Side-chain swaps in a minibinder against a Prochlorococcus pentapeptide repeat protein

The starting design was a 79-residue minibinder that laid helices 1 and 3 across a surface made mostly of loops on its target, a secreted pentapeptide repeats protein from Prochlorococcus. All structures and binding effects here were computed, not measured.

Target sequence: MFKRLLFFVSAVLFFFYPLPAYSALDYGKQTLIGSDFSNIDLKGATFYLSDLQNSDFSGSDLQGASFFDAKLENANLSNTNMRDVTMDAAILNGANLSNSILEGAFAYNAKFENVIIEGADFTDVLIANDVRNKLCLIANGINSVTNKKTSETLDC

Starting binder: SEKELEEVLKKQPELSKELKDIVKKQGLTVDPKDPDSKKLKKKYEDFLKEIDELLEKDPEDELFQAMKRFVEEILKLFE

Here is the predicted structure of the unmutated complex.
Amino acid sequence: MFKRLLFFVSAVLFFFYPLPAYSALDYGKQTLIGSDFSNIDLKGATFYLSDLQNSDFSGSDLQGASFFDAKLENANLSNTNMRDVTMDAAILNGANLSNSILEGAFAYNAKFENVIIEGADFTDVLIANDVRNKLCLIANGINSVTNKKTSETLDC
Amino acid sequence: SEKELEEVLKKQPELSKELKDIVKKQGLTVDPKDPDSKKLKKKYEDFLKEIDELLEKDPEDELFQAMKRFVEEILKLFE
């Protein structure tokens, strides 16, 4: 039953090793659709050009990770630490970013259609002005970690 | 190579930090005549040349192709 190689490998590797040493893990150019990366330390990991549609990162520490030009459609990024992540040119359409911390992230030319952003913290994020304005139309909630209102972090 | 991939991945966010600083100072419409904007434009043009040199060695490299398209989109901000 448990035959998904990527899921099993991820779970085993992170259980036996200190996660700061895994911050250089390279998942670039991979097909990782529906993969489970929840509740693990992924600081500095690279996912550039990867297909991560429907993947689950919920509760993970992604500080400084790279999602450059990644496909994150419908991914679960809720309750993540995404401080200083690079997601330039990424497609986040339909992603769940609720209660995520995006402070200092780079998201130029990223797509944010139909996202969930309740309680997300966008402090100091580099995003296009038209994207920021569209996000302001749906901004709500307060981040449970930073205690910042999502709308205020977007300068709405 | 893996080393070349890492350097490209590091260089892009370094330049993006400088872009963020300019956008904060000038607003979301970059003034192409501002000296800081001209300096950053030159840095992106030099980076594009570096990417083109890497693509001459490996024309099918997906990261360098994607980074080239991204840098070309950034350079439109300075037009």

Helix 1 ran from the target's Y48, past D88 and F106, to D124 and L126. Helix 3 set a hydrophobic stripe (L63, M67, F70, I74 and L77) against the target's Y48, L49, F68 and Y108. Each mutant was made from, and compared with, the working design, meaning the best one so far.

The first mutant was K20E/L28F. Binder K20 hydrogen-bonded to the target backbone at G104 and D124 and lay against F106 and L126, while L28, in a binder loop, rested on target N129. Versus the working design, this was predicted to be the weaker binder. It had no reliable docking position, but a carboxylate would plausibly be unwelcome beside backbone carbonyls and an aspartate.

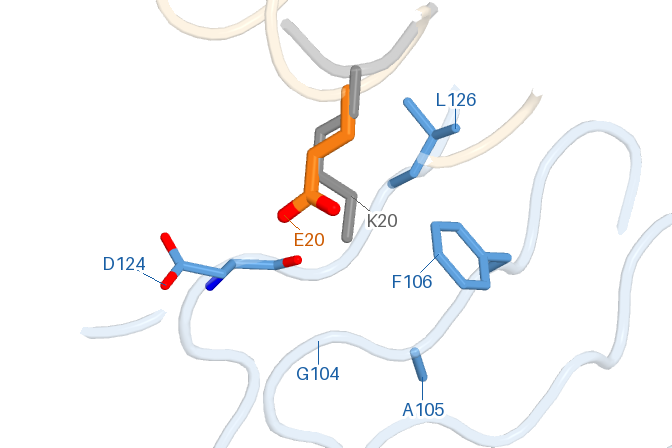
K20E near target G104, F106, D124 and L126, with the old side chain gray, the new one orange and target residues blue. The close-ups each come from a single predicted structure, whose polar contacts are dashed; some don't hold up in repeat predictions, and the text doesn't count them.

Q12K/K17V changed a glutamine that hydrogen-bonded to target D88 and a lysine that leaned on target F106. The computed verdict for binding was impairment. The mutant could not be placed with confidence, leaving neither swap identifiable as the cause.

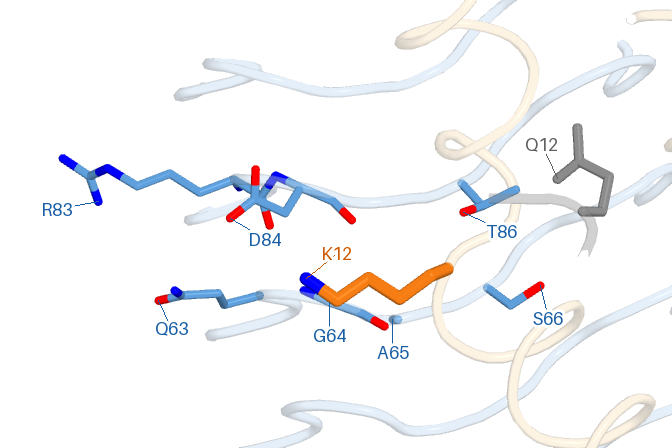
Q12K overlaid on the working design's pose, near target G64, S66, D84 and T86.

L19D replaced a leucine that sat against target L126. It was classed as affinity-lowering in the prediction. No dependable complex emerged, though putting a short, charged side chain against a leucine probably sacrificed a hydrophobic contact.

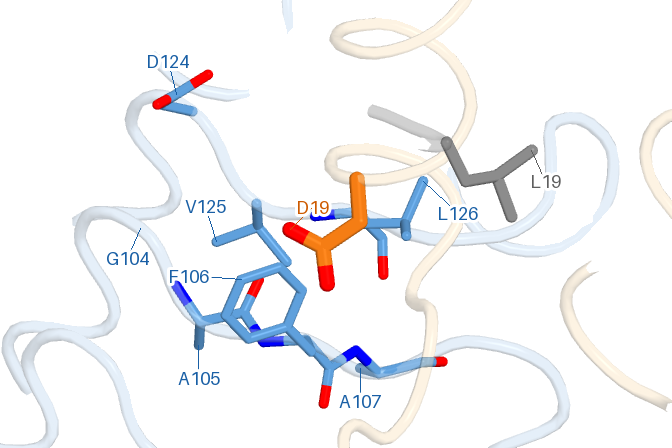
L19D overlaid on the working design's pose, near target F106, D124 and L126.

K17W/K20L put hydrophobic residues in place of both lysines lying on target F106. Introduced into the working design, the pair produced a predicted loss in binding. The new contacts were uncertain. Leucine cannot make K20's side-chain hydrogen bonds, but the bulky tryptophan may also have mattered.

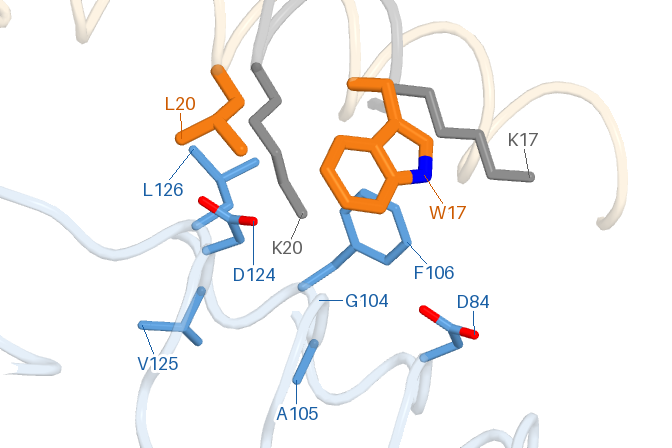
K17W and K20L with target D84, G104, F106, D124 and L126.

L5N/E62P altered two peripheral positions: L5 grazed target Y48, and E62 grazed target K29 and L49. This mutant was modelled as a weaker binder than the working design. Its placement was unresolved, so contacts offered no explanation.

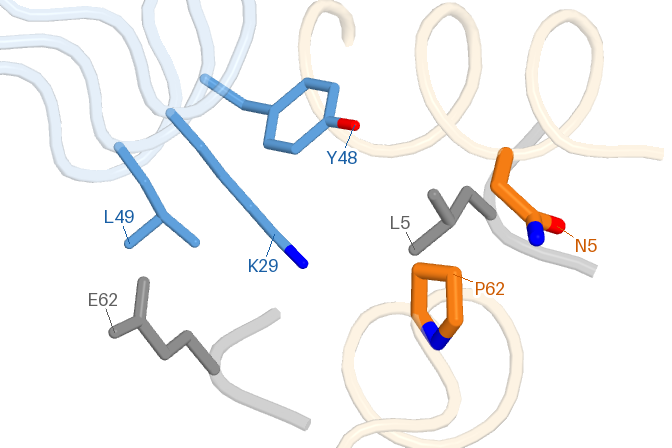
L5N and E62P overlaid on the working design's pose, beside target K29, Y48 and L49.

In K24H/A66Y/M67V, the old K24 formed a salt bridge with target D124, A66 brushed target L49, F68 and D69, and M67 rested on F68. With these swaps applied, predicted binding went down. There was no trustworthy arrangement to inspect; a lost salt bridge, crowding by tyrosine and valine's shorter reach were all possible causes.

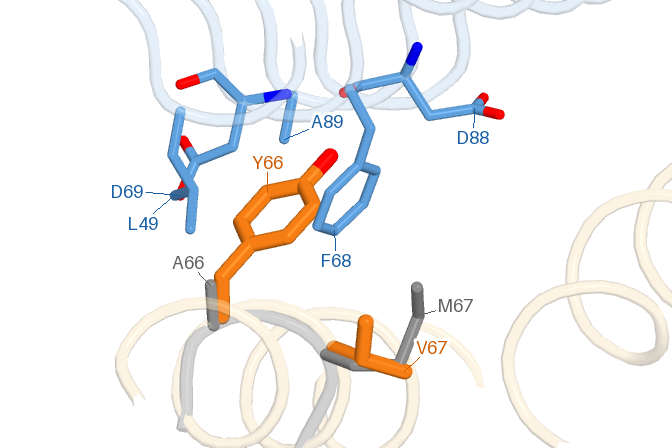
A66Y and M67V overlaid on the working design's pose, near target L49, F68 and D69.

I74F put a ring where isoleucine met target Y108. Against the working design, it was expected to be the weaker binder. Its docking was uncertain, but the larger, flat side chain may have fitted poorly against the tyrosine.

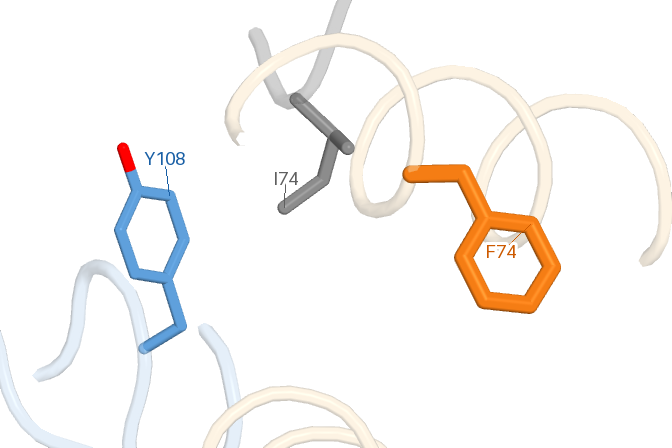
I74F overlaid on the working design's pose, beside target Y108.

E62K reversed the charge of the glutamate that skimmed target K29 and L49. The prediction came back as impaired binding. Repulsion from K29 was a reasonable guess, with no settled structure to confirm it.

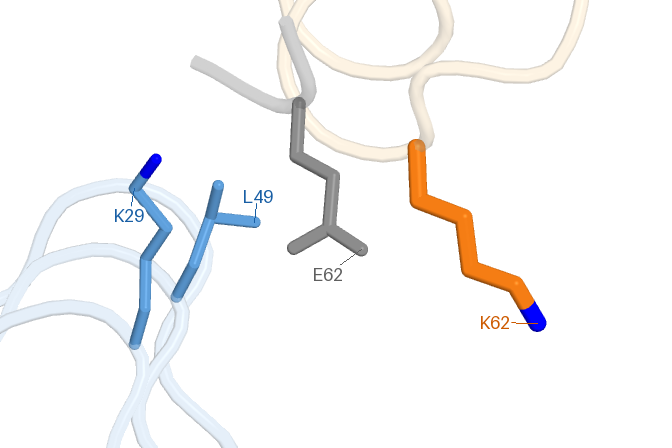
E62K with target K29 and L49.

A66I/F70W enlarged two helix 3 residues: A66, in light contact around target F68, and F70, nestled among target F68, D88 and Y108. The pair was predicted to be affinity-lowering. No clear binding mode emerged, and either side chain might have been too bulky.

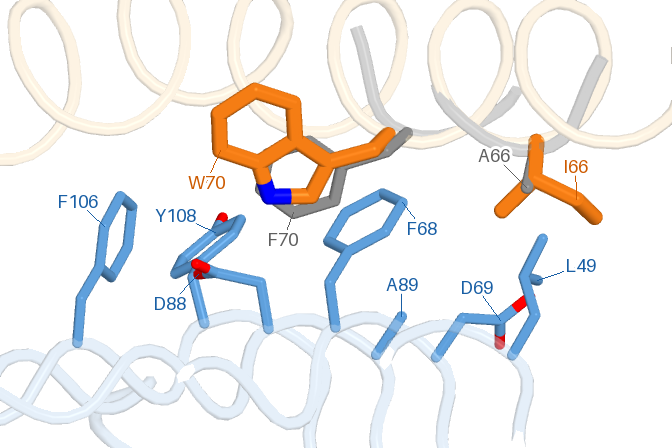
A66I and F70W with target L49, F68, D69, D88 and Y108.

D61E/A66W lengthened a loop aspartate that just reached target K29 and put tryptophan at the same lightly engaged alanine. Together they produced a loss in computed binding. The geometry was again unreliable, although crowding at binder position 66 would fit the result.

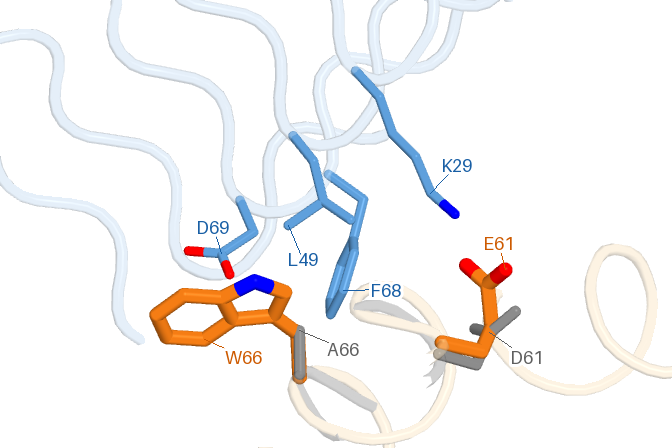
D61E and A66W overlaid on the working design's pose, near target K29, L49, F68 and D69.

E2N/K20S/A66F changed E2, which had no steady target contact, along with the backbone-bonding K20 and the alanine near target F68. The mutant was a weaker predicted binder than the working design and could not be docked convincingly. Every enlargement of A66 had accompanied a loss, but always alongside other swaps, so its share stayed unclear.

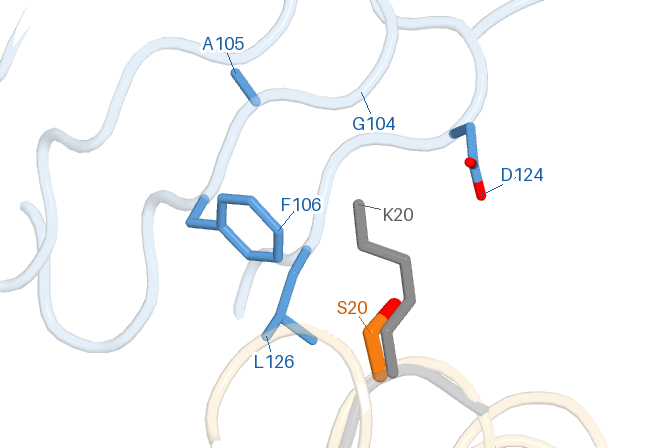
K20S overlaid on the working design's pose, near target G104, F106, D124 and L126.

P13R replaced a helix 1 proline that made only glancing contact with target T86 and F106. With this swap, predicted binding went up by a large margin, and the mutant became the working design. R13 hydrogen-bonded to the target backbone at G64 and D84, and to T86. Arginine's reach and multiple donors probably suited these loops, where backbone carbonyls can lie exposed. Removing a proline may also have steadied the helix.

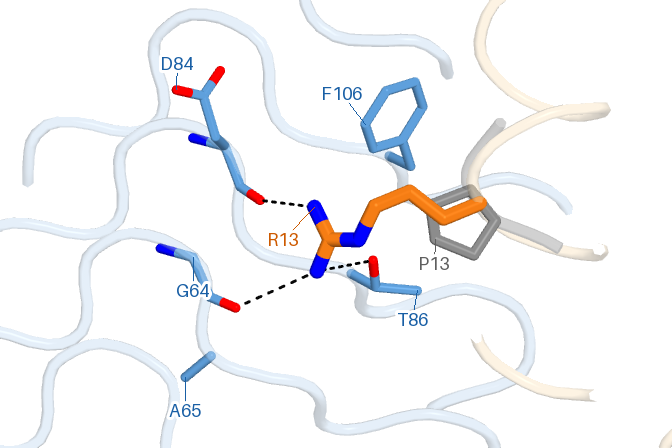
P13R with target G64, A65, D84, T86 and F106.

K17V/L19M/E62Y changed the residues resting on target F106 and L126, plus the glutamate near target K29 and L49. Versus the working design, now carrying R13, it was predicted to be a far weaker binder. V17 and M19 kept the same partners, while Y62 only brushed L49. Those small differences did not explain so large a drop, though valine's low helix propensity could have contributed.

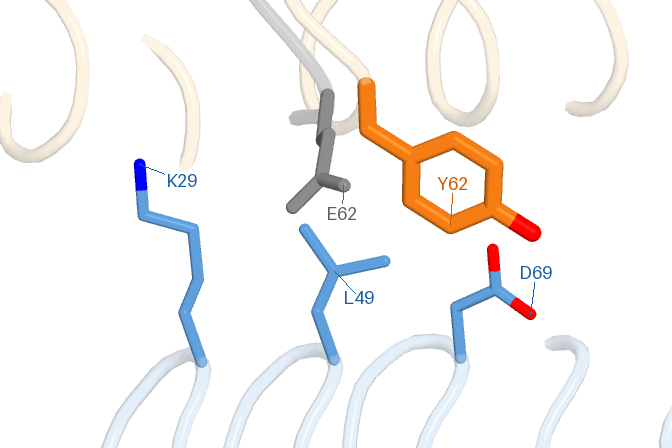
E62Y with target K29, L49 and D69.

In E6L/Q12N/K20R, the old E6 had no lasting contact, Q12 bonded to target D88, and K20 bonded to the target backbone at G104 and D124. The computed verdict was improved binding, and all three swaps were carried forward. L6 made no steady contact either, and N12 kept the D88 bond. R20 retained target G104 and F106, gave up D124 and L126, and gained a salt bridge to D84. Binder R13 also picked up the backbone of target A65. The salt bridge was an appealing explanation, but K20R was never tested alone.

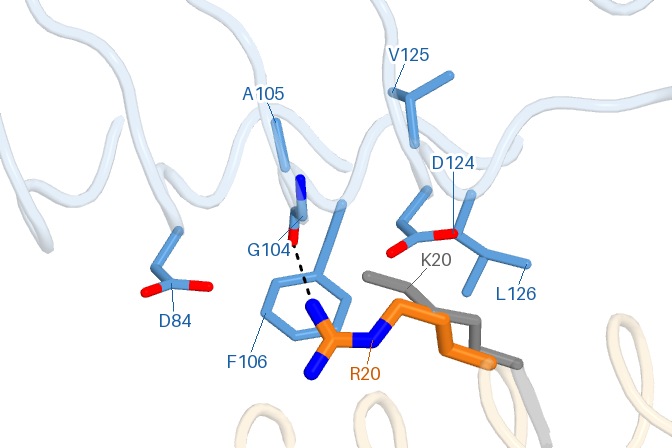
K20R with target D84, G104, F106, D124 and L126.

F70L removed a ring that now contacted target F68, D88, Y108 and N109. The swap was rated affinity-lowering in the prediction. Leucine kept the other partners but lost N109, and binder A66 settled against target F68. The smaller side chain probably filled the space between the target's aromatic rings less well.

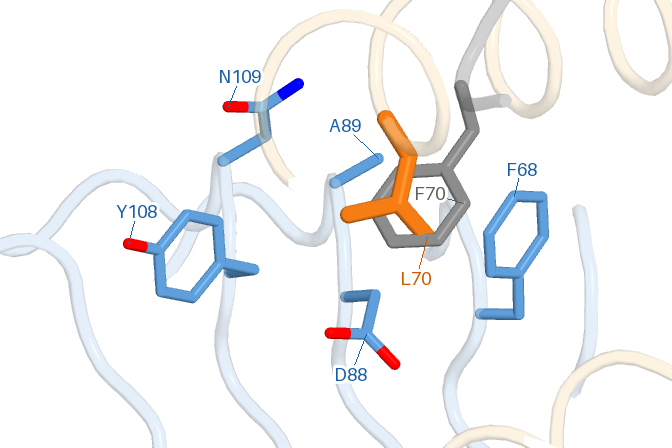
F70L with target F68, D88, Y108 and N109.

K17Y/L28D/F70N changed that same phenylalanine, the lysine on target F106, and L28, which now lay against target R132 and made a backbone hydrogen bond to N129. In the working design, these swaps produced a modelled loss in binding. Y17 stayed on F106, D28 sat near the like-charged target D155, and N70 kept F68 and hydrogen-bonded to N109 but lost D88 and Y108. Elsewhere, binder A66 gained target F68 and D69, binder E73 gained N109, and binder L63 left target Y48. Charge repulsion and the missing ring plausibly outweighed the added contacts.

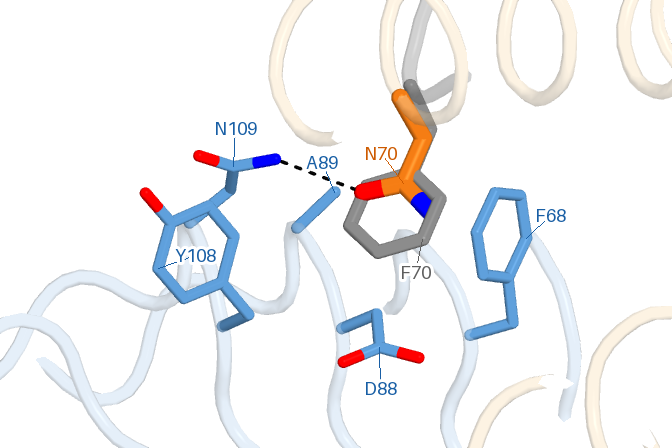
F70N with target F68, D88, Y108 and N109.

E2K/L5E changed the start of helix 1, where E2 now sat close to the negatively charged target D26 and L5 only skimmed target Y48. This mutant was predicted to be a stronger binder than the working design, and replaced it. K2 formed a salt bridge with target D26, and E5 formed one with target K29. Both hydrogen-bonded to Y48, with E5 also lying against it. Matching the target's local charges likely helped, though the two contributions were not separated.

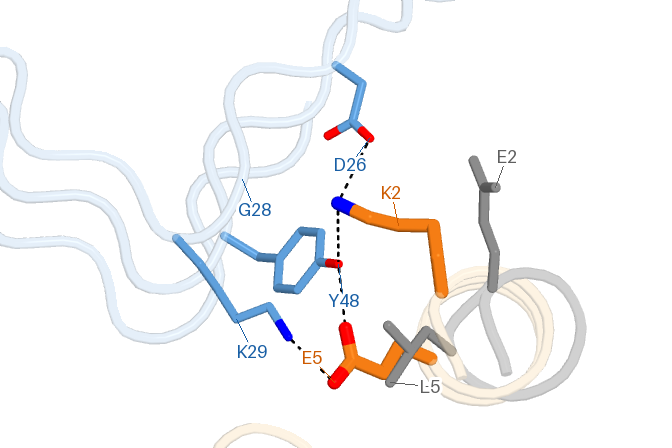
E2K and L5E with target D26, G28, K29 and Y48.

The best design overall was therefore E2K/L5E/E6L/Q12N/P13R/K20R, with a confidently modelled interface and far better predicted binding than the start.

Final binder: SKKEELEVLKKNRELSKELRDIVKKQGLTVDPKDPDSKKLKKKYEDFLKEIDELLEKDPEDELFQAMKRFVEEILKLFE

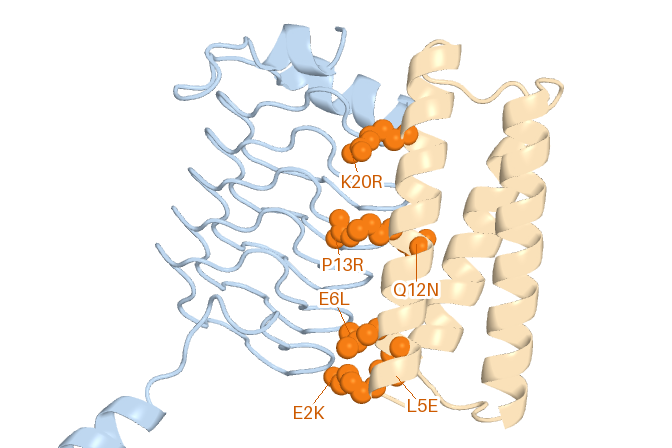
The whole final complex, with the target pale blue, the binder pale orange and side chains that differ from the start as orange spheres.

For this target, the predictions favored long, positively charged hydrogen-bond donors in the middle of helix 1. The clearest case was binder R13, the only swap shown to help by itself, which reached the target backbone at G64, A65 and D84 as well as T86. Binder R20 and K24 paired with target D84 and D124, and an amide at position 12 met target D88. Near the start of the helix, the favored combination was K2 and E5, opposite target D26 and K29 and around Y48.

The predictions also favored keeping the hydrophobic contacts: binder L19 on target L126, F70 between target F68 and Y108, and I74 on Y108. Binder L9, L63, M67 and L77 completed that surface, though none was varied alone. The single swaps to avoid were aspartate at 19, lysine at 62, leucine at 70 and phenylalanine at 74. With less certainty, since they came in combinations, the predictions also argued against losing the positive charge at 20, replacing K17, adding bulk at 66 and placing an acid at 28 near target D155.